# Reshaping a minibinder for ribosomal protein uL22

The starting design is a 63-residue minibinder that lays two helices against the large ribosomal subunit protein uL22 from Onion yellows phytoplasma. Every structure here is predicted, and every verdict on binding is inferred from those structures, with nothing measured.

Target sequence: METQNAKAIARKISIAPRKARLVVDLIRGKNIAQAQAILTFTPKVAAPVILKLLNSAVSNAVNNLKLNREQLYVKEVFVNEGLRLKRMFPRAKGSGDMIKKRTSHITLVITSSTNLQTSKEEEQSGSKN

Starting design: GFTAEEGRQIAREVRPVLLEWYADEDEEGKKEMREIMERMEKWVEEVIPADAEAKAAAKHHHQ

Here is the predicted structure of the unmutated complex.
């Protein structure tokens, strides 16, 4: 039961956690091509960041773990709320002039659907000997 | 690469998310979201017609 996972984490992303969750929930369970397509239909504040995160995990899986890109899929992805940006002024008093800019931390885990334990790829043209 | 059926599945899952995101945006963000939604609709049309044309071309090879 050795499953090989490629994990990537993006921290302090300037995307509200609620919006980030909408996107990552879409790509959970998708293969890489599908996930990439979904990400191209997200706003520019999110798309390049999450695409870069996905591509980083794919590169790790293919180049370091030697997994087959066509068998990769998003096994797990979740968003944690990050720090709020701004409002670090020492004189700011709670008088209603608050502005919050939420950030997110995104964790993405990719794995292979084929598991590495079997080589029953006989259905593929079966190279003759 | 993925099939037209997979493209339609993606669009079906993506559309409600885009609409929810749109509702949460101000005017500037709504403009960007409209452009994105329009691009998605064109993408759906291109995926489906391109796949159909490829199949038709492969099937029609009369002399």
């Amino acid at each position: 039961m050795e499953t090989q996972n490629a994990k990537a984490i993006a921290r302090k992303i300037s995307i509200a956690p609620r919006k980030a969750r909408l996107v990552v929930d879409l790509i959970r369970g998708k293969n890489i091509a599908q996930a990439q397509a979904i990400l191209t239909f997200t706003p520019k504040v999110a798309a390049p960041v999450i695409l870069k995160l996905l591509n980083s995990a794919v590169s790790n899986a293919v180049n370091n773990l030697k997994l087959n890109r066509e068998q990769l899929y998003v096994k797990e992805v979740f968003v944690n709320e990050g720090l709020r940006l701004k409002r670090m002024f020492p004189r700011a008093k709670g008088s209603g002039d608050m502005i919050k800019k939420r950030t997110s931390h995104i964790t993405l885990v990719i794995t292979s659907s084929t598991n590495l334990q079997t080589s029953k790829e006989e259905e593929q043209s079966g190279s003759k000997n | 690469g993925f099939t037209a059926e997979e493209g339609r599945q993606i669009a079906r899952e993506v559309r409600p998310v885009l609409l929810e995101w749109y509702a949460d945006e101000d005017e500037e963000g709504k403009k960007e979201m409209r452009e994105i939604m329009e691009r998605m609709e064109k993408w759906v049309e291109e995926v489906i017609p391109a796949d159909a044309e490829a199949k038709a071309a492969a099937k029609h090879h009369h002399q």

On the binder's first helix, Ile10, Val14 and Val17 follow a hydrophobic strip formed by the target's Ile38, Leu26 and Leu22. Further along, binder Trp21 settles among target Lys19, Val23 and Pro43. Salt bridges flank this stretch: binder Glu13 pairs with target Lys30, while Asp24 and Glu25, in the binder's connecting loop, meet the basic patch at target Arg18 and Lys19.

The second helix gathers Ile36, Met40 and Trp43 around the target's Phe41. Near the start of the binder chain, Phe2 rests on target Ala33 and Ala37.

## E32L

The E32L mutant scores far below the starting design and is dropped. Binder Glu32, on the second helix, lies against target Pro43 and hydrogen-bonds to the backbone of target Lys44. A leucine side chain cannot make that bond, and here it finds no lasting contact at all. This suggests that the position depends on a polar group reaching the target's loop.

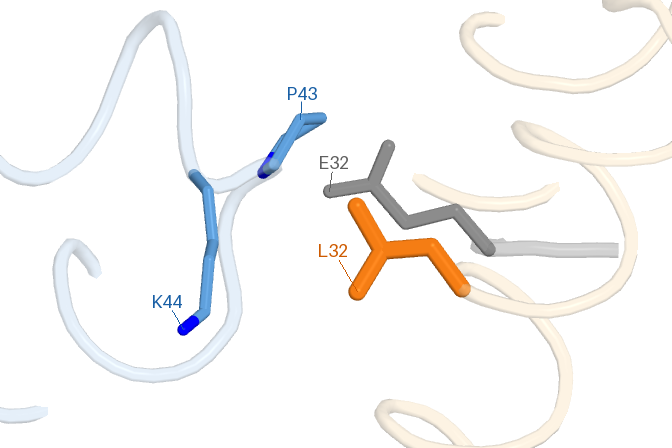
E32L beside target Pro43 and Lys44, with the old side chain in gray, the new one in orange and the target's residues in blue. In every panel, a dashed line is a polar contact in that particular model; the text follows the consensus of the predictions, so the two can differ.

## E6R

Reversing a charge on the first helix with E6R is predicted to impair binding, so the starting design stays. Binder Glu6 only grazes target Gln34, whereas arginine rests against it. Elsewhere, binder Glu32 slips off target Pro43. These small shifts do not clearly explain the result, but they show that a new contact need not be a gain.

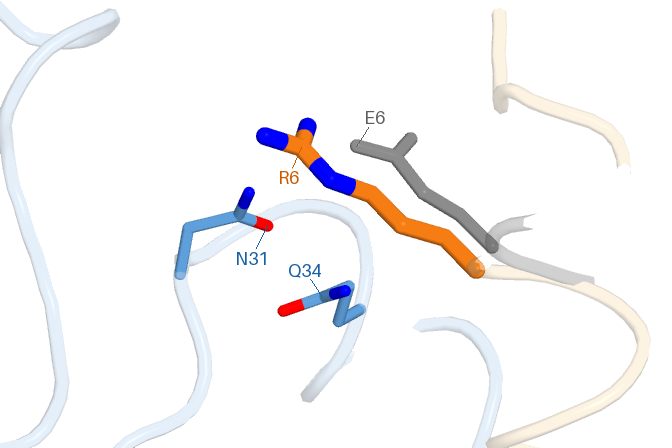
E6R with target Asn31 and Gln34.

## E41K

With E41K, on the second helix, the mutant ranks better and becomes the best design so far. Neither side chain at binder position 41 keeps in touch with the target. The interface nevertheless adjusts: binder Trp21 reaches target Val45, and binder Tyr22 meets target Pro43 as binder Met33 and Ile36 leave it. The effect is presumably indirect, perhaps through the balance of charges along a glutamate-rich helix.

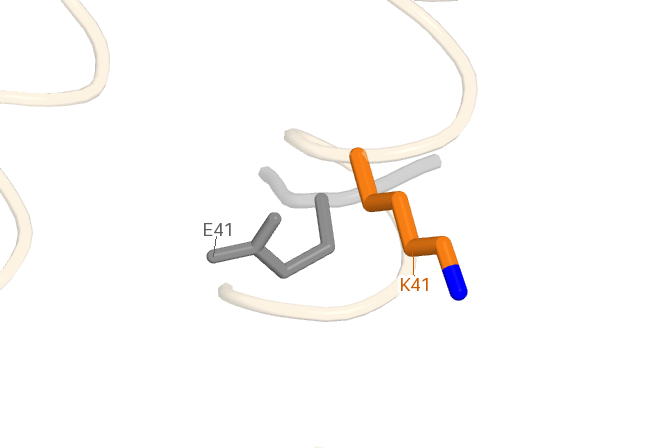
E41K, with no target residue near enough to draw.

## E53K and K59H

Adding E53K and K59H together is predicted to improve binding, and both join E41K in the best design so far. They sit toward the end of the second helix, with no sustained target contact before or after. At the interface, binder Trp21 gains a backbone hydrogen bond with target Lys19 and a contact with target Ala46. How the pair brings this about is unclear, and neither substitution can be credited alone.

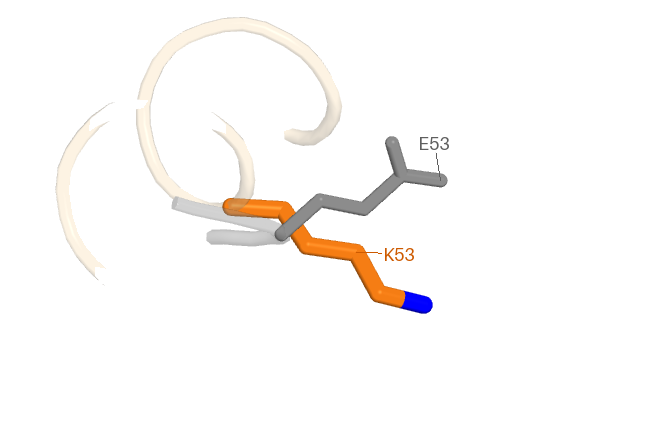
E53K, with the old binder laid onto the new pose and no target residue close enough to show.

## F2L and W21G

The mutant carrying F2L and W21G is far less likely to bind, by the model, and is discarded. Leucine at binder position 2 still meets target Ala33 and Gln34 but lets go of Ala37. Glycine at binder position 21 has no side chain, and everything the tryptophan did with target Lys19, Val23, Pro43, Val45 and Ala46 disappears. Binder Arg39 also loses its hold on target Thr40 and Phe41. Removing the large indole ring is the likelier cause, though this pairing cannot establish that.

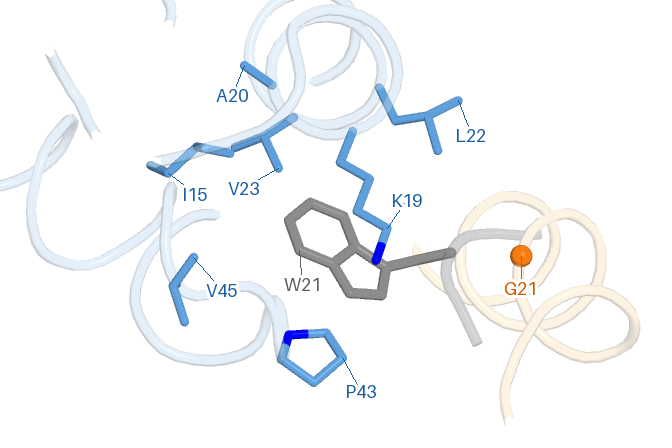
W21G among target residues including Lys19, Val23, Pro43 and Val45.

## E20D and W21D

Placing two aspartates on the first helix, E20D and W21D, gives a mutant that ranks far worse than the best design so far. Before the change, binder Glu20 forms a salt bridge with target Arg18 and leans on target Leu22. Afterward the binder cannot be placed reliably, so there are no new contacts to read. Plausibly, a short charged group suits the tryptophan's largely nonpolar site poorly, and shortening Glu20 may add to the cost.

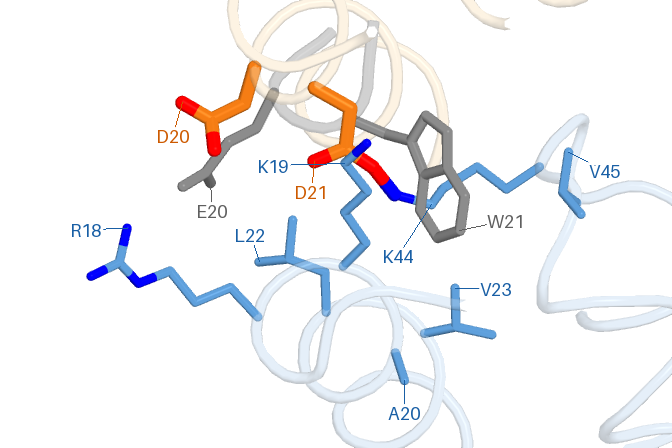
E20D and W21D with target residues including Arg18, Lys19, Leu22 and Val23.

## K41E

K41E, which restores the original glutamate, scores below the best design so far, so the lysine stays. The position again makes no lasting target contact. Binder Trp21 loses its hydrogen bond with target Lys19 and its contact with target Ala46, while binder Glu32 and Met33 replace binder Leu18 against target Pro43. Lysine is thus preferred both with and without E53K and K59H.

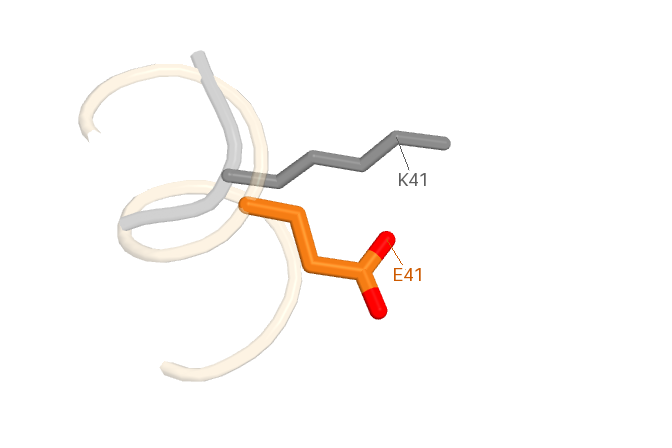
K41E, with no target residue within drawing distance.

## E35K

Another glutamate-to-lysine substitution on the second helix, E35K, is predicted to bind far worse and is not kept. Neither residue engages the target steadily. Binder Trp21 and Leu18 lose the same contacts as in the K41E mutant, which does not account for the larger drop. One possibility is that the new positive charge is repelled by nearby target Lys44.

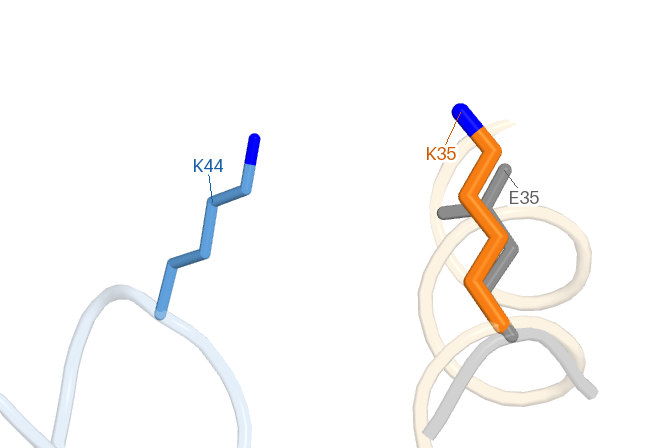
E35K near target Lys44.

## W43H

W43H ranks far worse, leaving the best design so far unchanged. Binder Trp43 extends from the second helix over target Ala37 and Phe41. With histidine there, the prediction yields no dependable arrangement of the two chains. The smaller, more polar ring probably cannot cover this hydrophobic patch as tryptophan does.

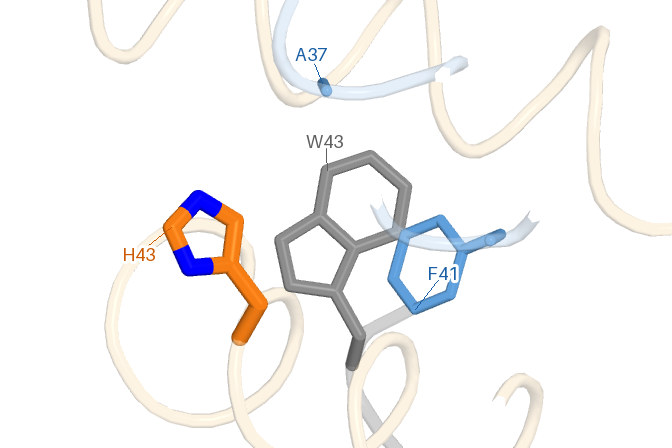
W43H with target Ala37 and Phe41, the mutant laid onto the earlier design's pose.

## R39M

The model makes the R39M mutant less likely to bind, and arginine is retained. From the second helix, binder Arg39 lies along target Phe41 and hydrogen-bonds to the backbone of target Thr40. Methionine preserves the contact with the ring, but its side chain has no hydrogen-bond donor. The missing bond is the simplest explanation.

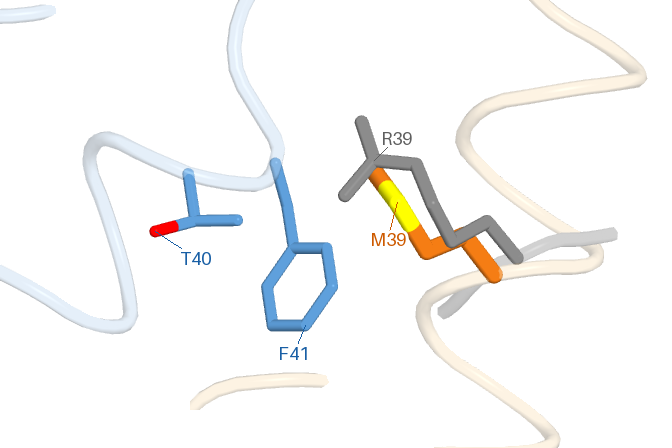
R39M beside target Thr40 and Phe41.

## W21E and E32D

Together, W21E and E32D score far below the best design so far. Both new residues form salt bridges, binder Glu21 with target Lys19 and binder Asp32 with target Lys44. In exchange, position 21 gives up target Val23, Pro43, Val45 and Ala46, and both positions lose their backbone hydrogen bonds. Binder Glu25 also loses its own bridge to target Lys19. The new charge pairs appear to be poor compensation for all this.

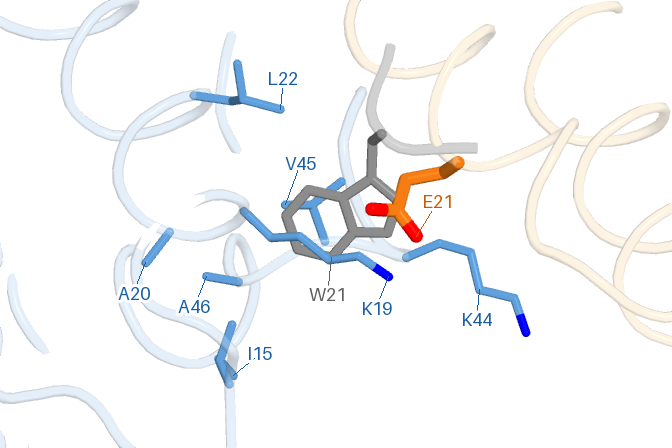
W21E with target residues including Lys19, Lys44, Val45 and Ala46.

## I10L

Swapping one isomer for another, I10L, is predicted to impair binding, so isoleucine remains. In the best design so far, binder Ile10 touches target Ile38. Leucine keeps that contact and extends to target Lys30 and Gln34. The contacts offer no explanation for the decline, and touching more of the target is evidently not enough.

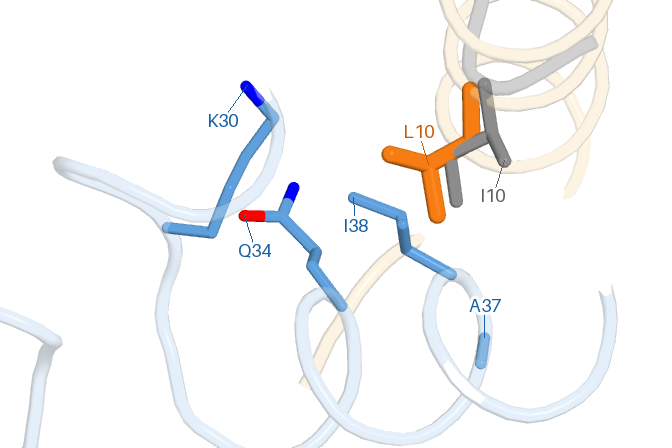
I10L with target Lys30, Gln34, Ala37 and Ile38.

## F2L and M40L

Combining F2L with M40L produces a mutant that ranks worse and is set aside. Binder Leu2 again misses target Ala37, while binder Leu40 meets target Phe41 as methionine did. Among other shifts, binder Trp21 loses its hydrogen bond with target Lys19 and its contact with target Ala46. Either substitution could be responsible. The drop is smaller than with F2L and W21G, which fits the idea that the tryptophan mattered most there.

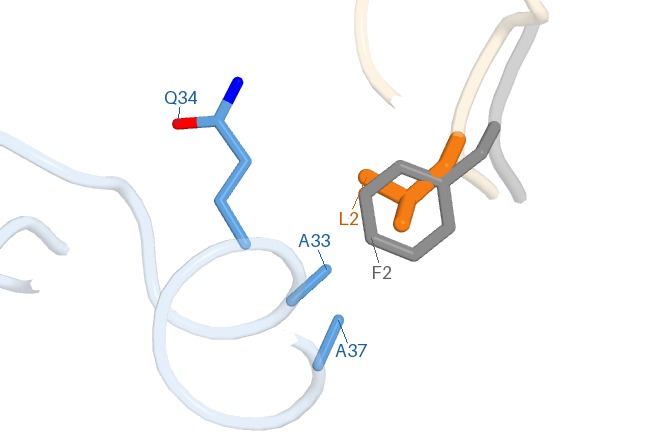
F2L with target Ala33, Gln34 and Ala37.

## V17Y and D24Y

With two new tyrosines, V17Y and D24Y, the design is predicted to bind far worse, and neither is kept. Binder Tyr17 retains target Leu22 and Leu26 and adds target Asp25. Binder Tyr24 lies against target Arg18 and Lys19 but cannot replace the aspartate's salt bridge to Lys19. Between them, binder Trp21 shifts, gaining target Leu22 while losing target Ala46 and its hydrogen bond. Added bulk, lost charge or both may be to blame.

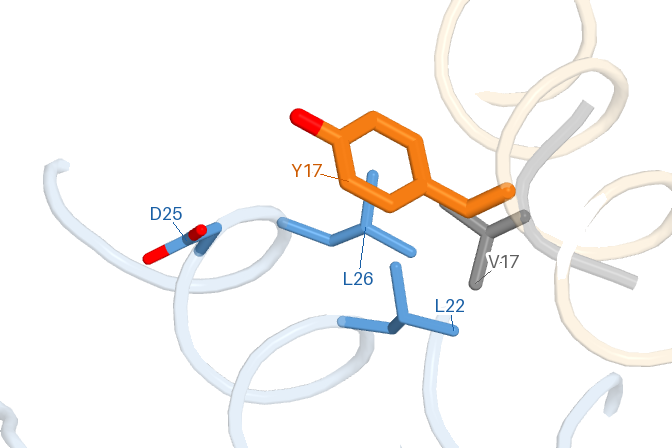
V17Y with target Leu22, Asp25 and Leu26.

## M40I

M40I scores below the best design so far, so methionine stays. Both side chains at binder position 40 touch target Phe41, and the unchanged contacts leave the result unexplained. Flexible methionine may fit the ring more comfortably, and it generally suits a helix better than beta-branched isoleucine.

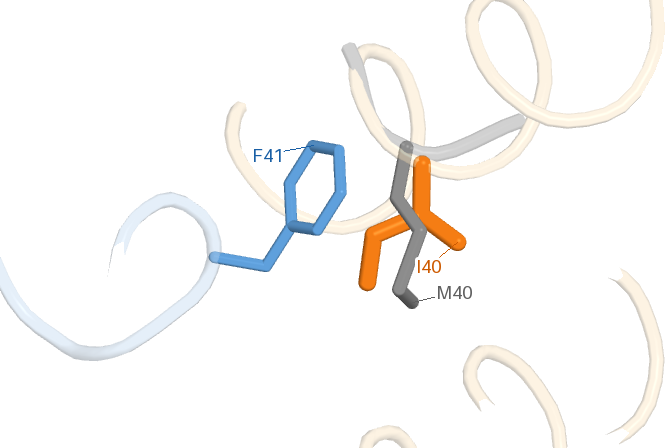
M40I beside target Phe41.

## W21F

Exchanging one aromatic residue for another, W21F, leaves the mutant far less likely to bind, by the model. Binder Phe21 keeps target Lys19 and Pro43 and picks up Leu22 and Lys44. It misses target Val23, Val45 and Ala46, however, and the backbone hydrogen bond is gone. This single substitution isolates the importance of Trp21, which is retained. The site seems to need the size and shape of the whole indole.

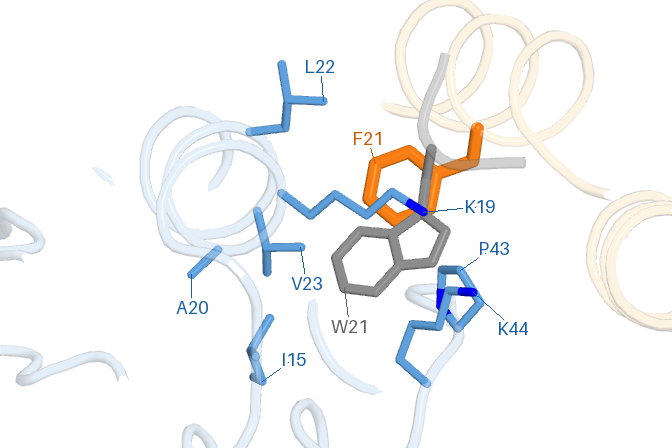
W21F among target residues including Lys19, Leu22, Val23, Pro43 and Lys44.

## G7A

G7A, on the first helix, is predicted to improve binding and is carried into the best design so far. Neither glycine nor alanine makes a lasting target contact, and no contact changes elsewhere. Alanine favors a helix much more than glycine does, so it may steady the segment that presents binder Ile10 and Val14.

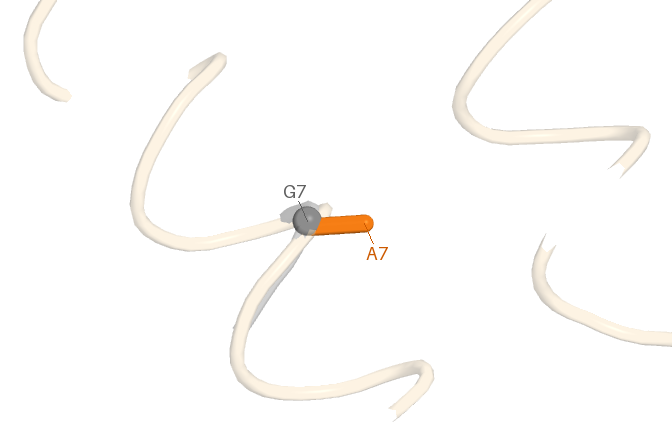
G7A, with no target residue close enough to appear.

## E32Y and R39M

The mutant with E32Y and R39M ranks far worse and is not adopted. Binder Tyr32 only brushes target Lys44, binder Met39 hardly reaches target Phe41, and the hydrogen bonds to the target backbone at Lys44 and Thr40 are lost. Binder Trp21 also parts from target Val45, and binder Asp24 from target Lys19. R39M alone cost less, before G7A was added, which suggests that the tyrosine contributes to the damage.

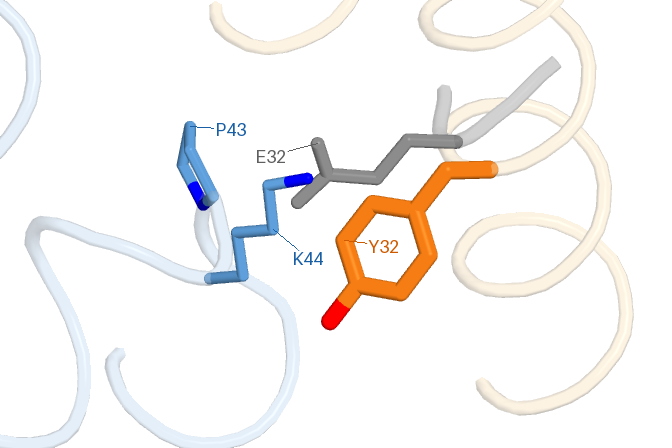
E32Y beside target Pro43 and Lys44.

## The final design: G7A, E41K, E53K and K59H

The best design overall carries G7A, E41K, E53K and K59H. It ranks far better than the start, and its interface is predicted with confidence. None of the substituted residues touches the target steadily, so their benefit appears to be indirect.

Final sequence: GFTAEEARQIAREVRPVLLEWYADEDEEGKKEMREIMERMKKWVEEVIPADAKAKAAAHHHHQ

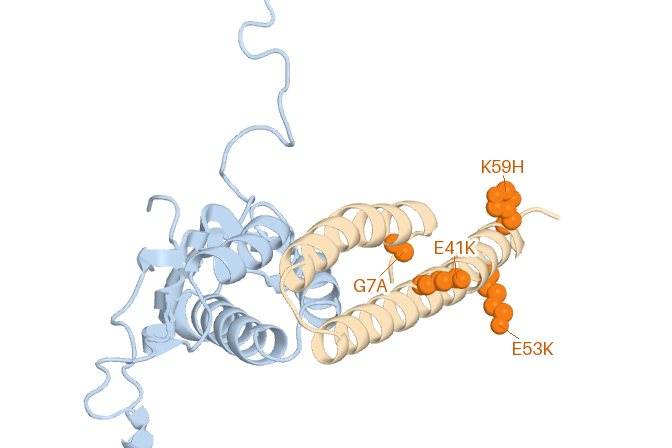
The final complex, with the target in pale blue, the binder in pale orange and the side chains that differ from the start as orange spheres.

## What uL22 wants from a binder

The predictions favor tryptophan at binder position 21, spanning target Lys19, Val23, Pro43, Val45 and Ala46, and another at position 43, against target Phe41. Around that same target ring, they prefer methionine at binder position 40. Along the hydrophobic strip, binder Ile10 is preferred to leucine. Binder Phe2 and Val17 are also worth keeping, though they were changed only in pairs.

At the edges, the predictions favor polar side chains that reach the target's backbone: binder Glu32 to Lys44, and binder Arg39 to Thr40. The best design also keeps acidic residues at positions 13, 20, 24 and 25, opposite target Lys30, Arg18 and Lys19, although none was tested alone. Away from the contacts, binder Ala7, Lys41 and the pair Lys53 and His59 are favored.

The changes to avoid, by the model, are shrinking either tryptophan, trading the backbone hydrogen bonds for nonpolar side chains, and putting positive charge at binder position 6 or 35.